Scientist: The target is a GNAT superfamily N-acetyltransferase from Actinomycetes: MSTNDVVIRRANTSDASAVAEVWLRSYTAALPTVRRAHADEQVRDWFLHVVVPSRETWVATVAGSVVGVMVLDGDHLDQLYLDPSWRGRTIGDRFVALAKERRPGGLELWTFQVNGPAQRFYGRHGFVAVERTDGSGNEEREPDVRYVWRPEPGGLRDDRRG

The starting nanobody is: QLQLVESGGGLVQPGGSLRLSCAASGFTFSSSDMAWVRQPHGKGLEYIATIADNGNFKWYSDSVKGRFTISRDNAKNTLYLQMNSLKPEDTAMYYCAKTTSSSFSFYRIDYKGQGTQVTVSS

Colleague: All structures and binding changes here are computed predictions, not measurements.

Scientist: The first design is Asp33Trp/Ser103Asp. Binder Asp33 forms a salt bridge with target Arg55, while binder Ser103 hydrogen-bonds to target Tyr81 and Trp110. What happens?

Colleague: Predicted affinity falls sharply, so the start remains the running best. Trp33 touches target Val50 and Ser54 but loses the salt bridge, and Asp103 adds a hydrogen bond to target Thr111. Losing a charge pair and partly burying an acid could both be costly.

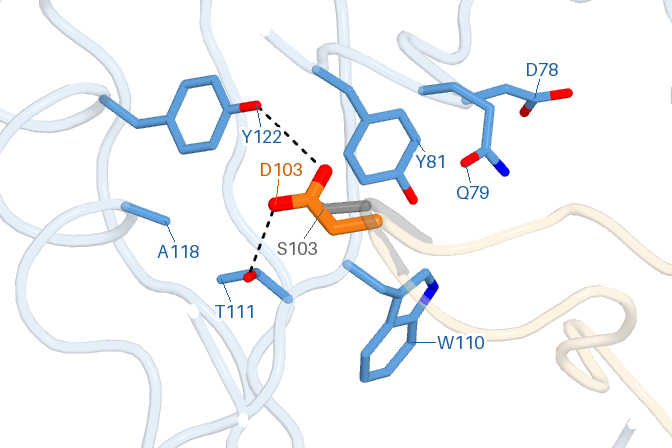
Ser103Asp near target Tyr81, Trp110 and Thr111, with the old side chain gray, the new one orange and target residues blue. Each close-up shows one of several predicted models, with close polar atoms joined by dashes; the text goes by what most predictions agree on, which may be fewer bonds.

Scientist: What about Asp33Glu/Arg108Asn? Binder Arg108 lies against target Trp110, Gly137 and Asn138 and pairs with Asp144.

Colleague: The modelled interaction gets weaker. Glu33 preserves the bridge to target Arg55, but Asn108 touches only Asn138, making position 108 the likelier cause.

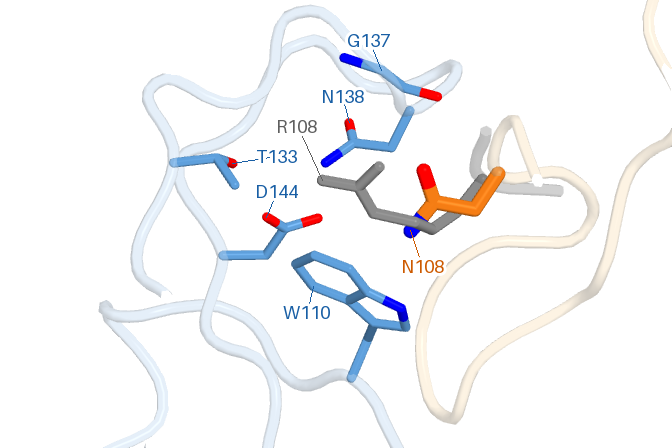
Arg108Asn beside target Trp110, Asn138 and Asp144.

Scientist: And Arg108Phe alone, putting a ring among those same neighbors?

Colleague: That is predicted to be very damaging. Phe108 touches the same target residues but cannot form a salt bridge with Asp144, suggesting that bulk is no substitute for positive charge here.

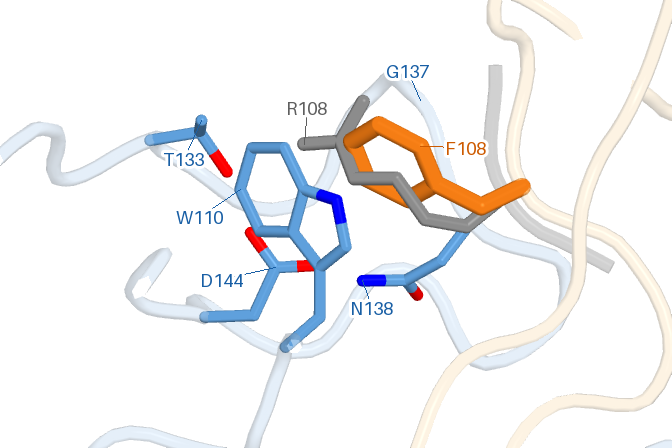
Arg108Phe with target Trp110, Gly137, Asn138 and Asp144.

Scientist: Next is Phe57Leu/Ser103Tyr. Binder Phe57 rests against target Asp45, Trp46 and Val50, and binder Ser103 against target Thr111.

Colleague: Predicted binding is essentially unchanged, and the pair is not adopted. Leu57 keeps those helix contacts. Tyr103 reaches target Leu80 and Ala118 but loses the bond to Tyr81. There seems to be room for a larger neutral residue at 103.

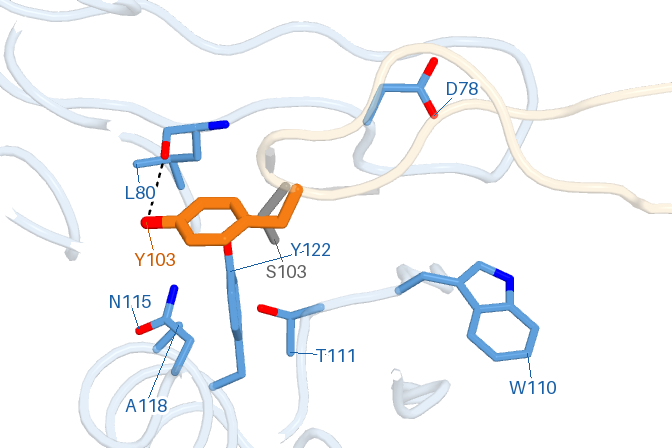
Ser103Tyr among target Leu80, Thr111 and Ala118.

Scientist: How does Ser103Pro/Arg108Leu fare? The serine pairs its backbone with target Trp110, and the arginine holds target Asp144.

Colleague: Predicted affinity falls. Both links disappear, although Pro103 bonds to target Trp23 and Leu108 still touches Trp110 and Asn138. Proline lacks a backbone NH and leucine lacks charge, so either could be responsible.

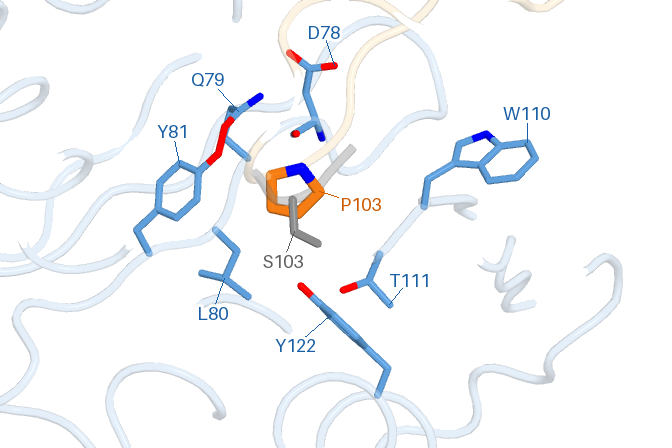
Ser103Pro near target Tyr81, Trp110 and Thr111.

Scientist: Suppose the same two residues, both contacting target Trp110, undergo Ser103Gln/Arg108Lys.

Colleague: Predicted binding is improved, and this becomes the running best. Gln103 retains the backbone pairing and adds hydrogen bonds to target Tyr122 and the Leu77 backbone. Lys108 maintains the bridge to target Asp144. Glutamine's longer polar reach is a plausible reason, though its effect is not isolated.

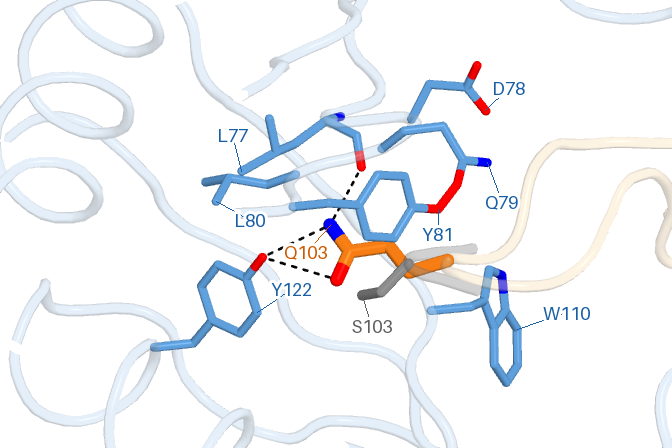
Ser103Gln with target Leu77, Trp110 and Tyr122.

Scientist: Then comes Phe104Gly. Binder Phe104 nestles among target Trp23, Ser26, Tyr27, Ala30, Leu31, Tyr81 and Phe112.

Colleague: The modelled interaction gets stronger, so Gly104 is carried forward. It makes just a backbone hydrogen bond to target Tyr27. The contacts don't explain the gain; perhaps glycine lets the loop settle with less strain.

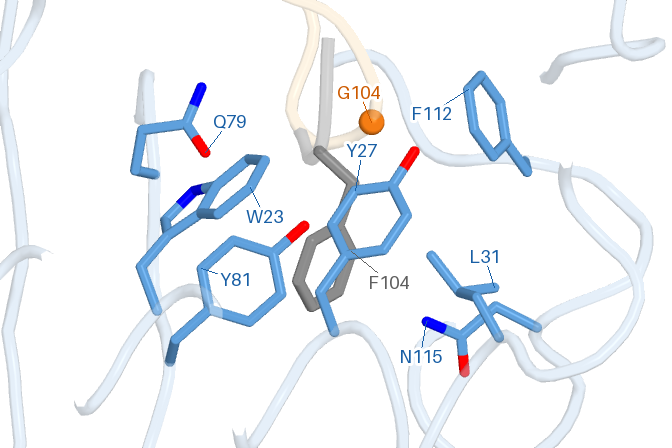
Phe104Gly amid target Trp23, Tyr27, Tyr81 and Phe112.

Scientist: What does Ser102Gly/Gly104Ala do? Those binder backbones bond to target Gln79 and Tyr27, respectively.

Colleague: Predicted binding is reduced. Both bonds survive, and Ala104 leans against target Tyr27 and Phe112. Altered backbone freedom at either position may outweigh the added contact.

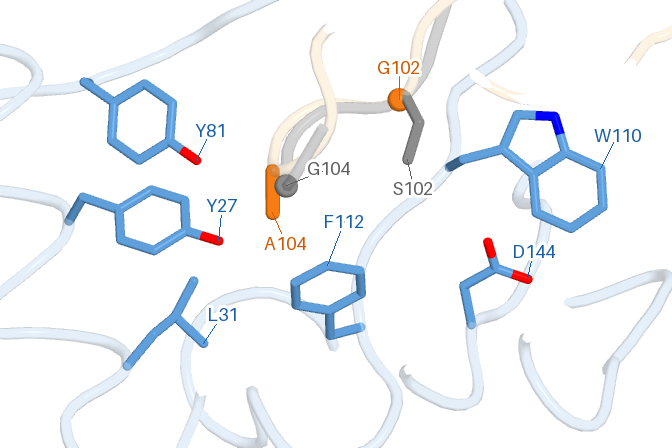
Ser102Gly/Gly104Ala near target Tyr27, Trp110 and Phe112.

Scientist: And Thr100Arg, where the binder's threonine hydrogen-bonds to target His76?

Colleague: It is predicted to be tolerated, with no clear gain, so Thr100 stays. Arg100 keeps that bond and presses against the histidine, while other contacts come and go. This position appears fairly permissive.

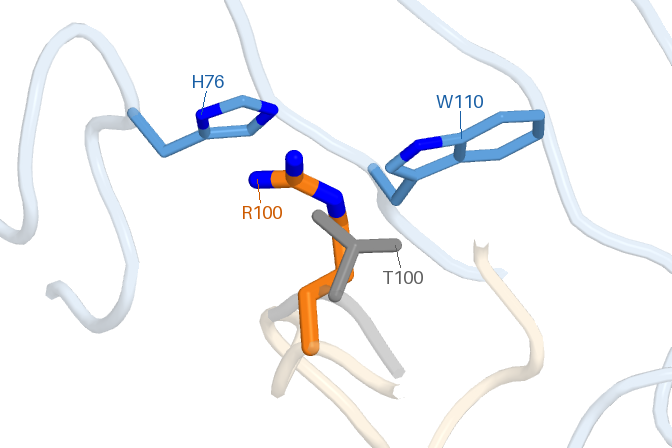
Thr100Arg beside target His76 and Trp110.

Scientist: Gly104Pro replaces the glycine bonded to target Tyr27. What follows?

Colleague: The modelled interaction weakens. Pro104 retains the bond and touches target Tyr27, Thr111 and Phe112, while binder Lys108 loses target Asn138. A rigid ring may prevent the loop shape that glycine allows.

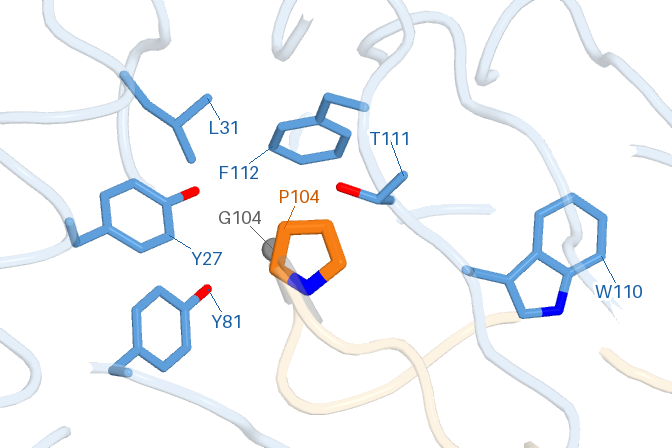
Gly104Pro with target Tyr27, Thr111 and Phe112.

Scientist: Consider Gly104Arg/Ser105Val. Next to that glycine, binder Ser105 hydrogen-bonds to target Glu140.

Colleague: Predicted affinity drops steeply. Arg104 loses the Tyr27 bond and pairs with target Asp144, already the partner of binder Lys108. Val105 touches target Trp23 and Glu140 but has no hydroxyl to offer. Crowded positive charges or the lost bonds could account for it.

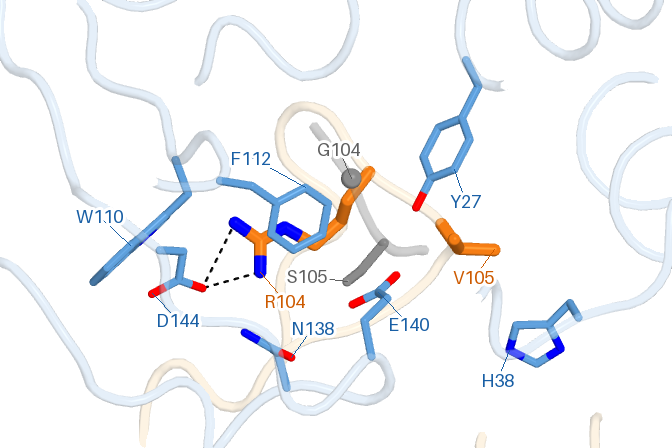
Gly104Arg/Ser105Val near target Phe112, Glu140 and Asp144.

Scientist: How about Ala52Leu/Gly104Tyr? Binder Ala52 touches target Val50, and the glycine again has only its Tyr27 bond.

Colleague: The pair is predicted to be damaging. Leu52 still meets Val50, and Tyr104 spreads across target Trp110, Phe112, Asp144 and their neighbors. However, binder Phe106 and Tyr107 lose backbone bonds to target Glu139, hinting that the ring displaces the loop.

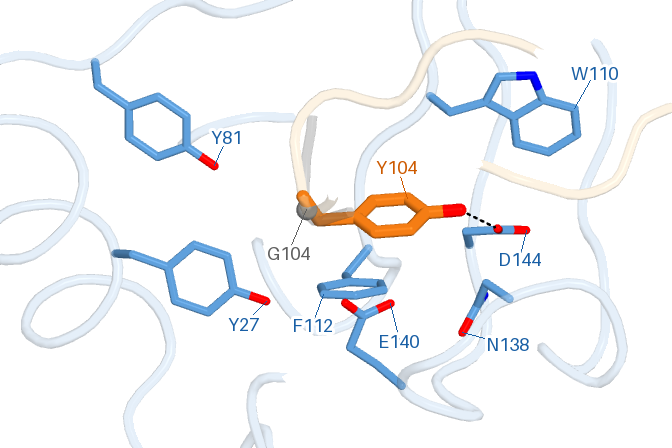
Gly104Tyr among target Tyr27, Trp110, Phe112 and Asp144.

Scientist: Next is Gln103Glu/Lys108Arg. The binder's glutamine bonds to target Leu77, Tyr81, Trp110 and Tyr122, and its lysine pairs with Asp144.

Colleague: Predicted binding is reduced. Arg108 keeps the salt bridge. Glu103 trades the bonds to target Leu77 and Tyr81 for ones to Leu80 and Thr111. As with aspartate earlier, the cost of stripping water from an acid may be the problem.

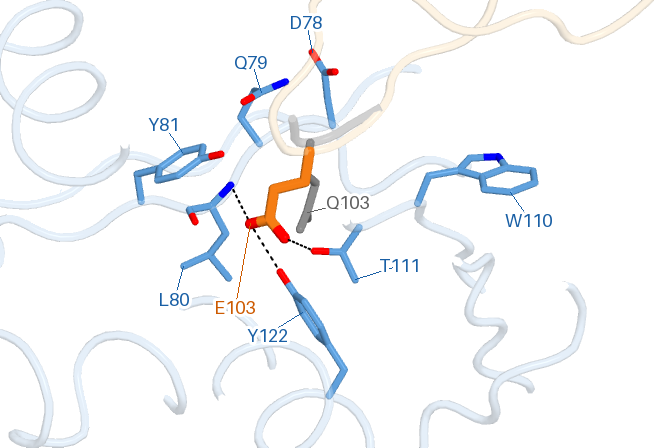
Gln103Glu with target Leu80, Thr111 and Tyr122.

Scientist: What of Asn54Ser/Ile109Asn? Binder Asn54 only grazes target His49 and Ser54, while binder Ile109 sits against target Gly137, their backbones hydrogen-bonded.

Colleague: Predicted affinity falls. The binder's new Ser54 finds no stable partner, and its Ala52 loses target Val50. Asn109 keeps the Gly137 contacts, so it is unclear which replacement matters.

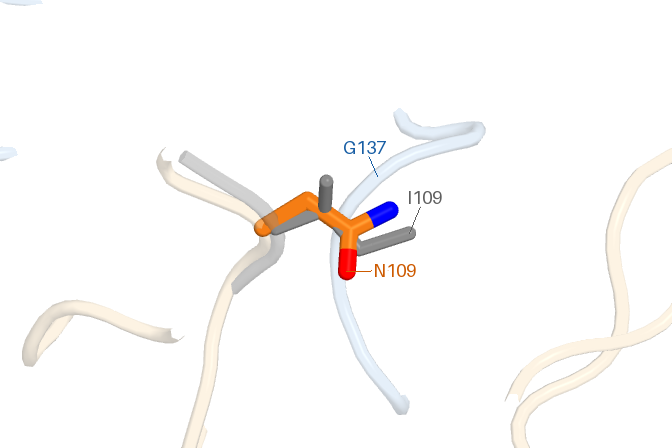
Ile109Asn beside target Gly137.

Scientist: And Gly104Lys/Phe106Tyr? The glycine bonds to target Tyr27; binder Phe106 meets target His38, Gln42, Val43 and Trp46, with a backbone bond to Glu139.

Colleague: The modelled interaction gets much weaker. Lys104 lies against target Tyr27, Leu31 and Phe112, Tyr106 keeps most of the ring's neighbors, and both backbone bonds vanish. An unpaired charge in hydrophobic surroundings is probably costly, though the added hydroxyl may contribute.

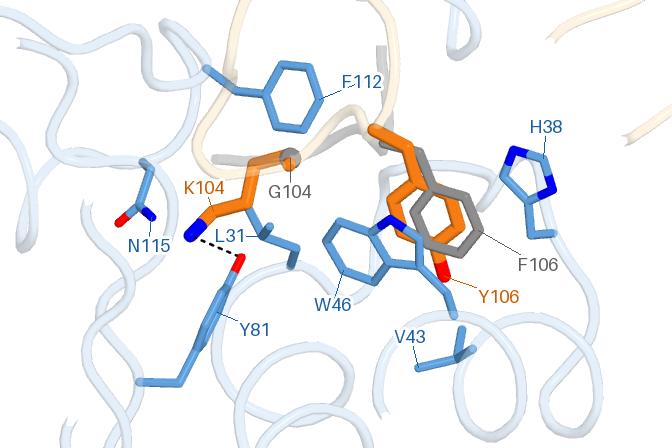
Gly104Lys/Phe106Tyr near target Leu31, His38, Trp46 and Phe112.

Scientist: Now Tyr107Phe/Lys108Arg. Binder Tyr107 contacts target Glu139, and the lysine contacts target Trp110, Asn138 and Asp144.

Colleague: Predicted affinity rises, making this the running best. Phe107 adds contact with target Trp46 and a backbone pairing with Glu139, while Arg108 keeps lysine's partners. Removing the hydroxyl may seat the ring better, but the two replacements cannot be credited separately.

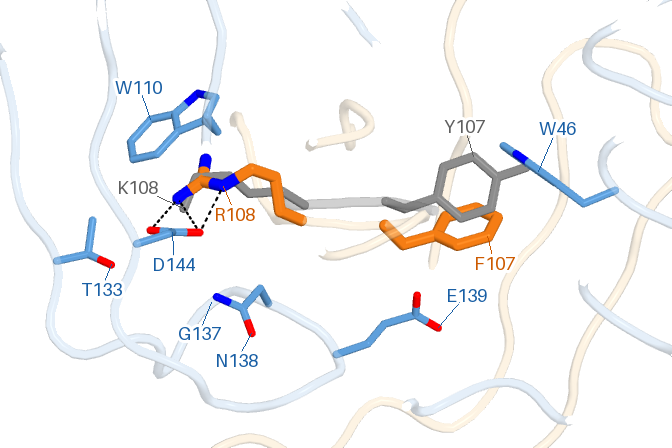
Tyr107Phe/Lys108Arg with target Trp46, Trp110, Glu139 and Asp144.

Scientist: What happens with Asn54Asp/Ile109Phe? Binder Asn54 now bonds to the backbone of target His49, and the isoleucine still meets target Gly137.

Colleague: Predicted binding is greatly reduced. Asp54 loses that bond, and neighboring binder Asp53 loses its salt bridge to target Arg55. Phe109 gains no new partner. Aspartate's inability to donate asparagine's hydrogen bond may matter, as may bulk at 109.

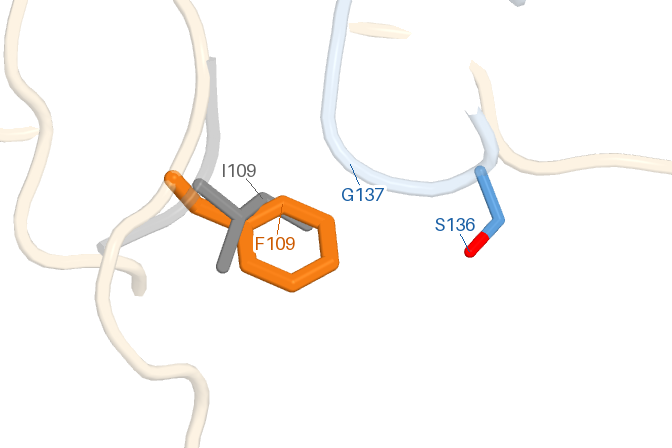
Ile109Phe beside target Ser136 and Gly137.

Scientist: And Thr100Leu/Phe106Tyr? Binder Thr100 now just brushes target His76, while binder Phe106 sits among target Trp23, His38, Val43 and Trp46.

Colleague: The modelled interaction gets weaker. Leu100 rests on His76, and Tyr106 keeps its neighbors and adds a backbone bond to target Glu139. These contacts don't explain the loss, though a hydroxyl may suit that largely hydrophobic patch poorly.

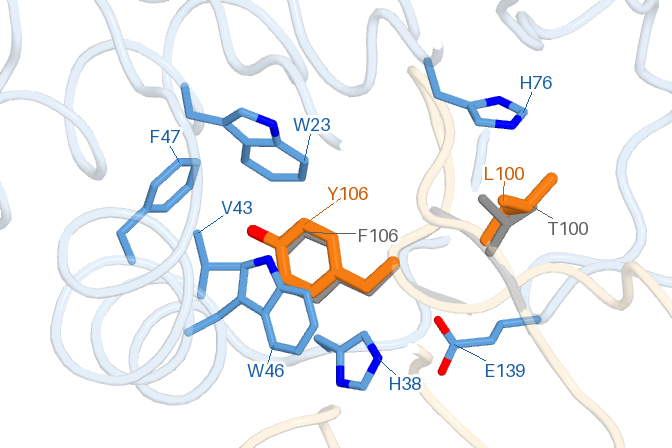
Thr100Leu/Phe106Tyr near target Trp23, Trp46, His76 and Glu139.

Scientist: Which design is best overall?

Colleague: The one carrying Ser103Gln/Phe104Gly/Tyr107Phe, with Arg108 restored. Its predicted binding is greatly improved over the start: QLQLVESGGGLVQPGGSLRLSCAASGFTFSSSDMAWVRQPHGKGLEYIATIADNGNFKWYSDSVKGRFTISRDNAKNTLYLQMNSLKPEDTAMYYCAKTTSSQGSFFRIDYKGQGTQVTVSS

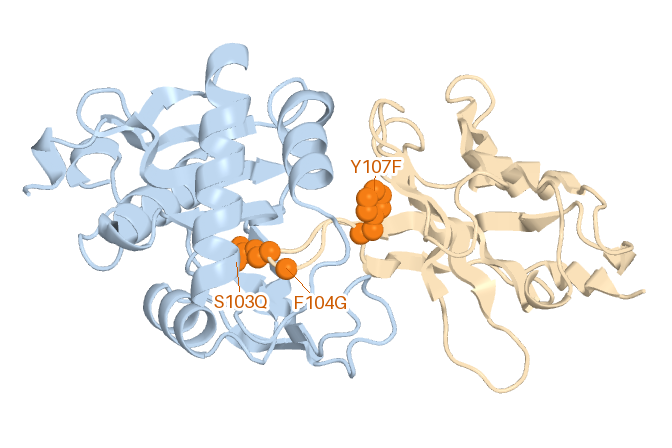
The final complex, with the target pale blue, the binder pale orange and side chains that differ from the start as orange spheres.

Scientist: So what does this target want from a binder?

Colleague: The predictions favor a binder loop, residues 102 to 109, that lays its backbone against target Gln79, Trp110, Gly137 and Glu139. Within it, they favor neutral glutamine at 103 reaching target Tyr122, glycine at 104, and a positive side chain at 108 for target Asp144. The best design also has serine at 105 for target Glu140 and phenylalanines at 106 and 107 against target Trp46. Outside the loop, binder Asp33 and Asp53 pair with target Arg55, and binder Asn54 bonds to target His49.

The evidence is clearest at 104 and 108, where single replacements argue against phenylalanine or proline at the first and against losing the charge at the second. Paired replacements more tentatively disfavor other side chains at 104, acids or proline at 103, tyrosine at 106, and changes at 54 or 109. Extra contacts alone do not reliably raise predicted affinity.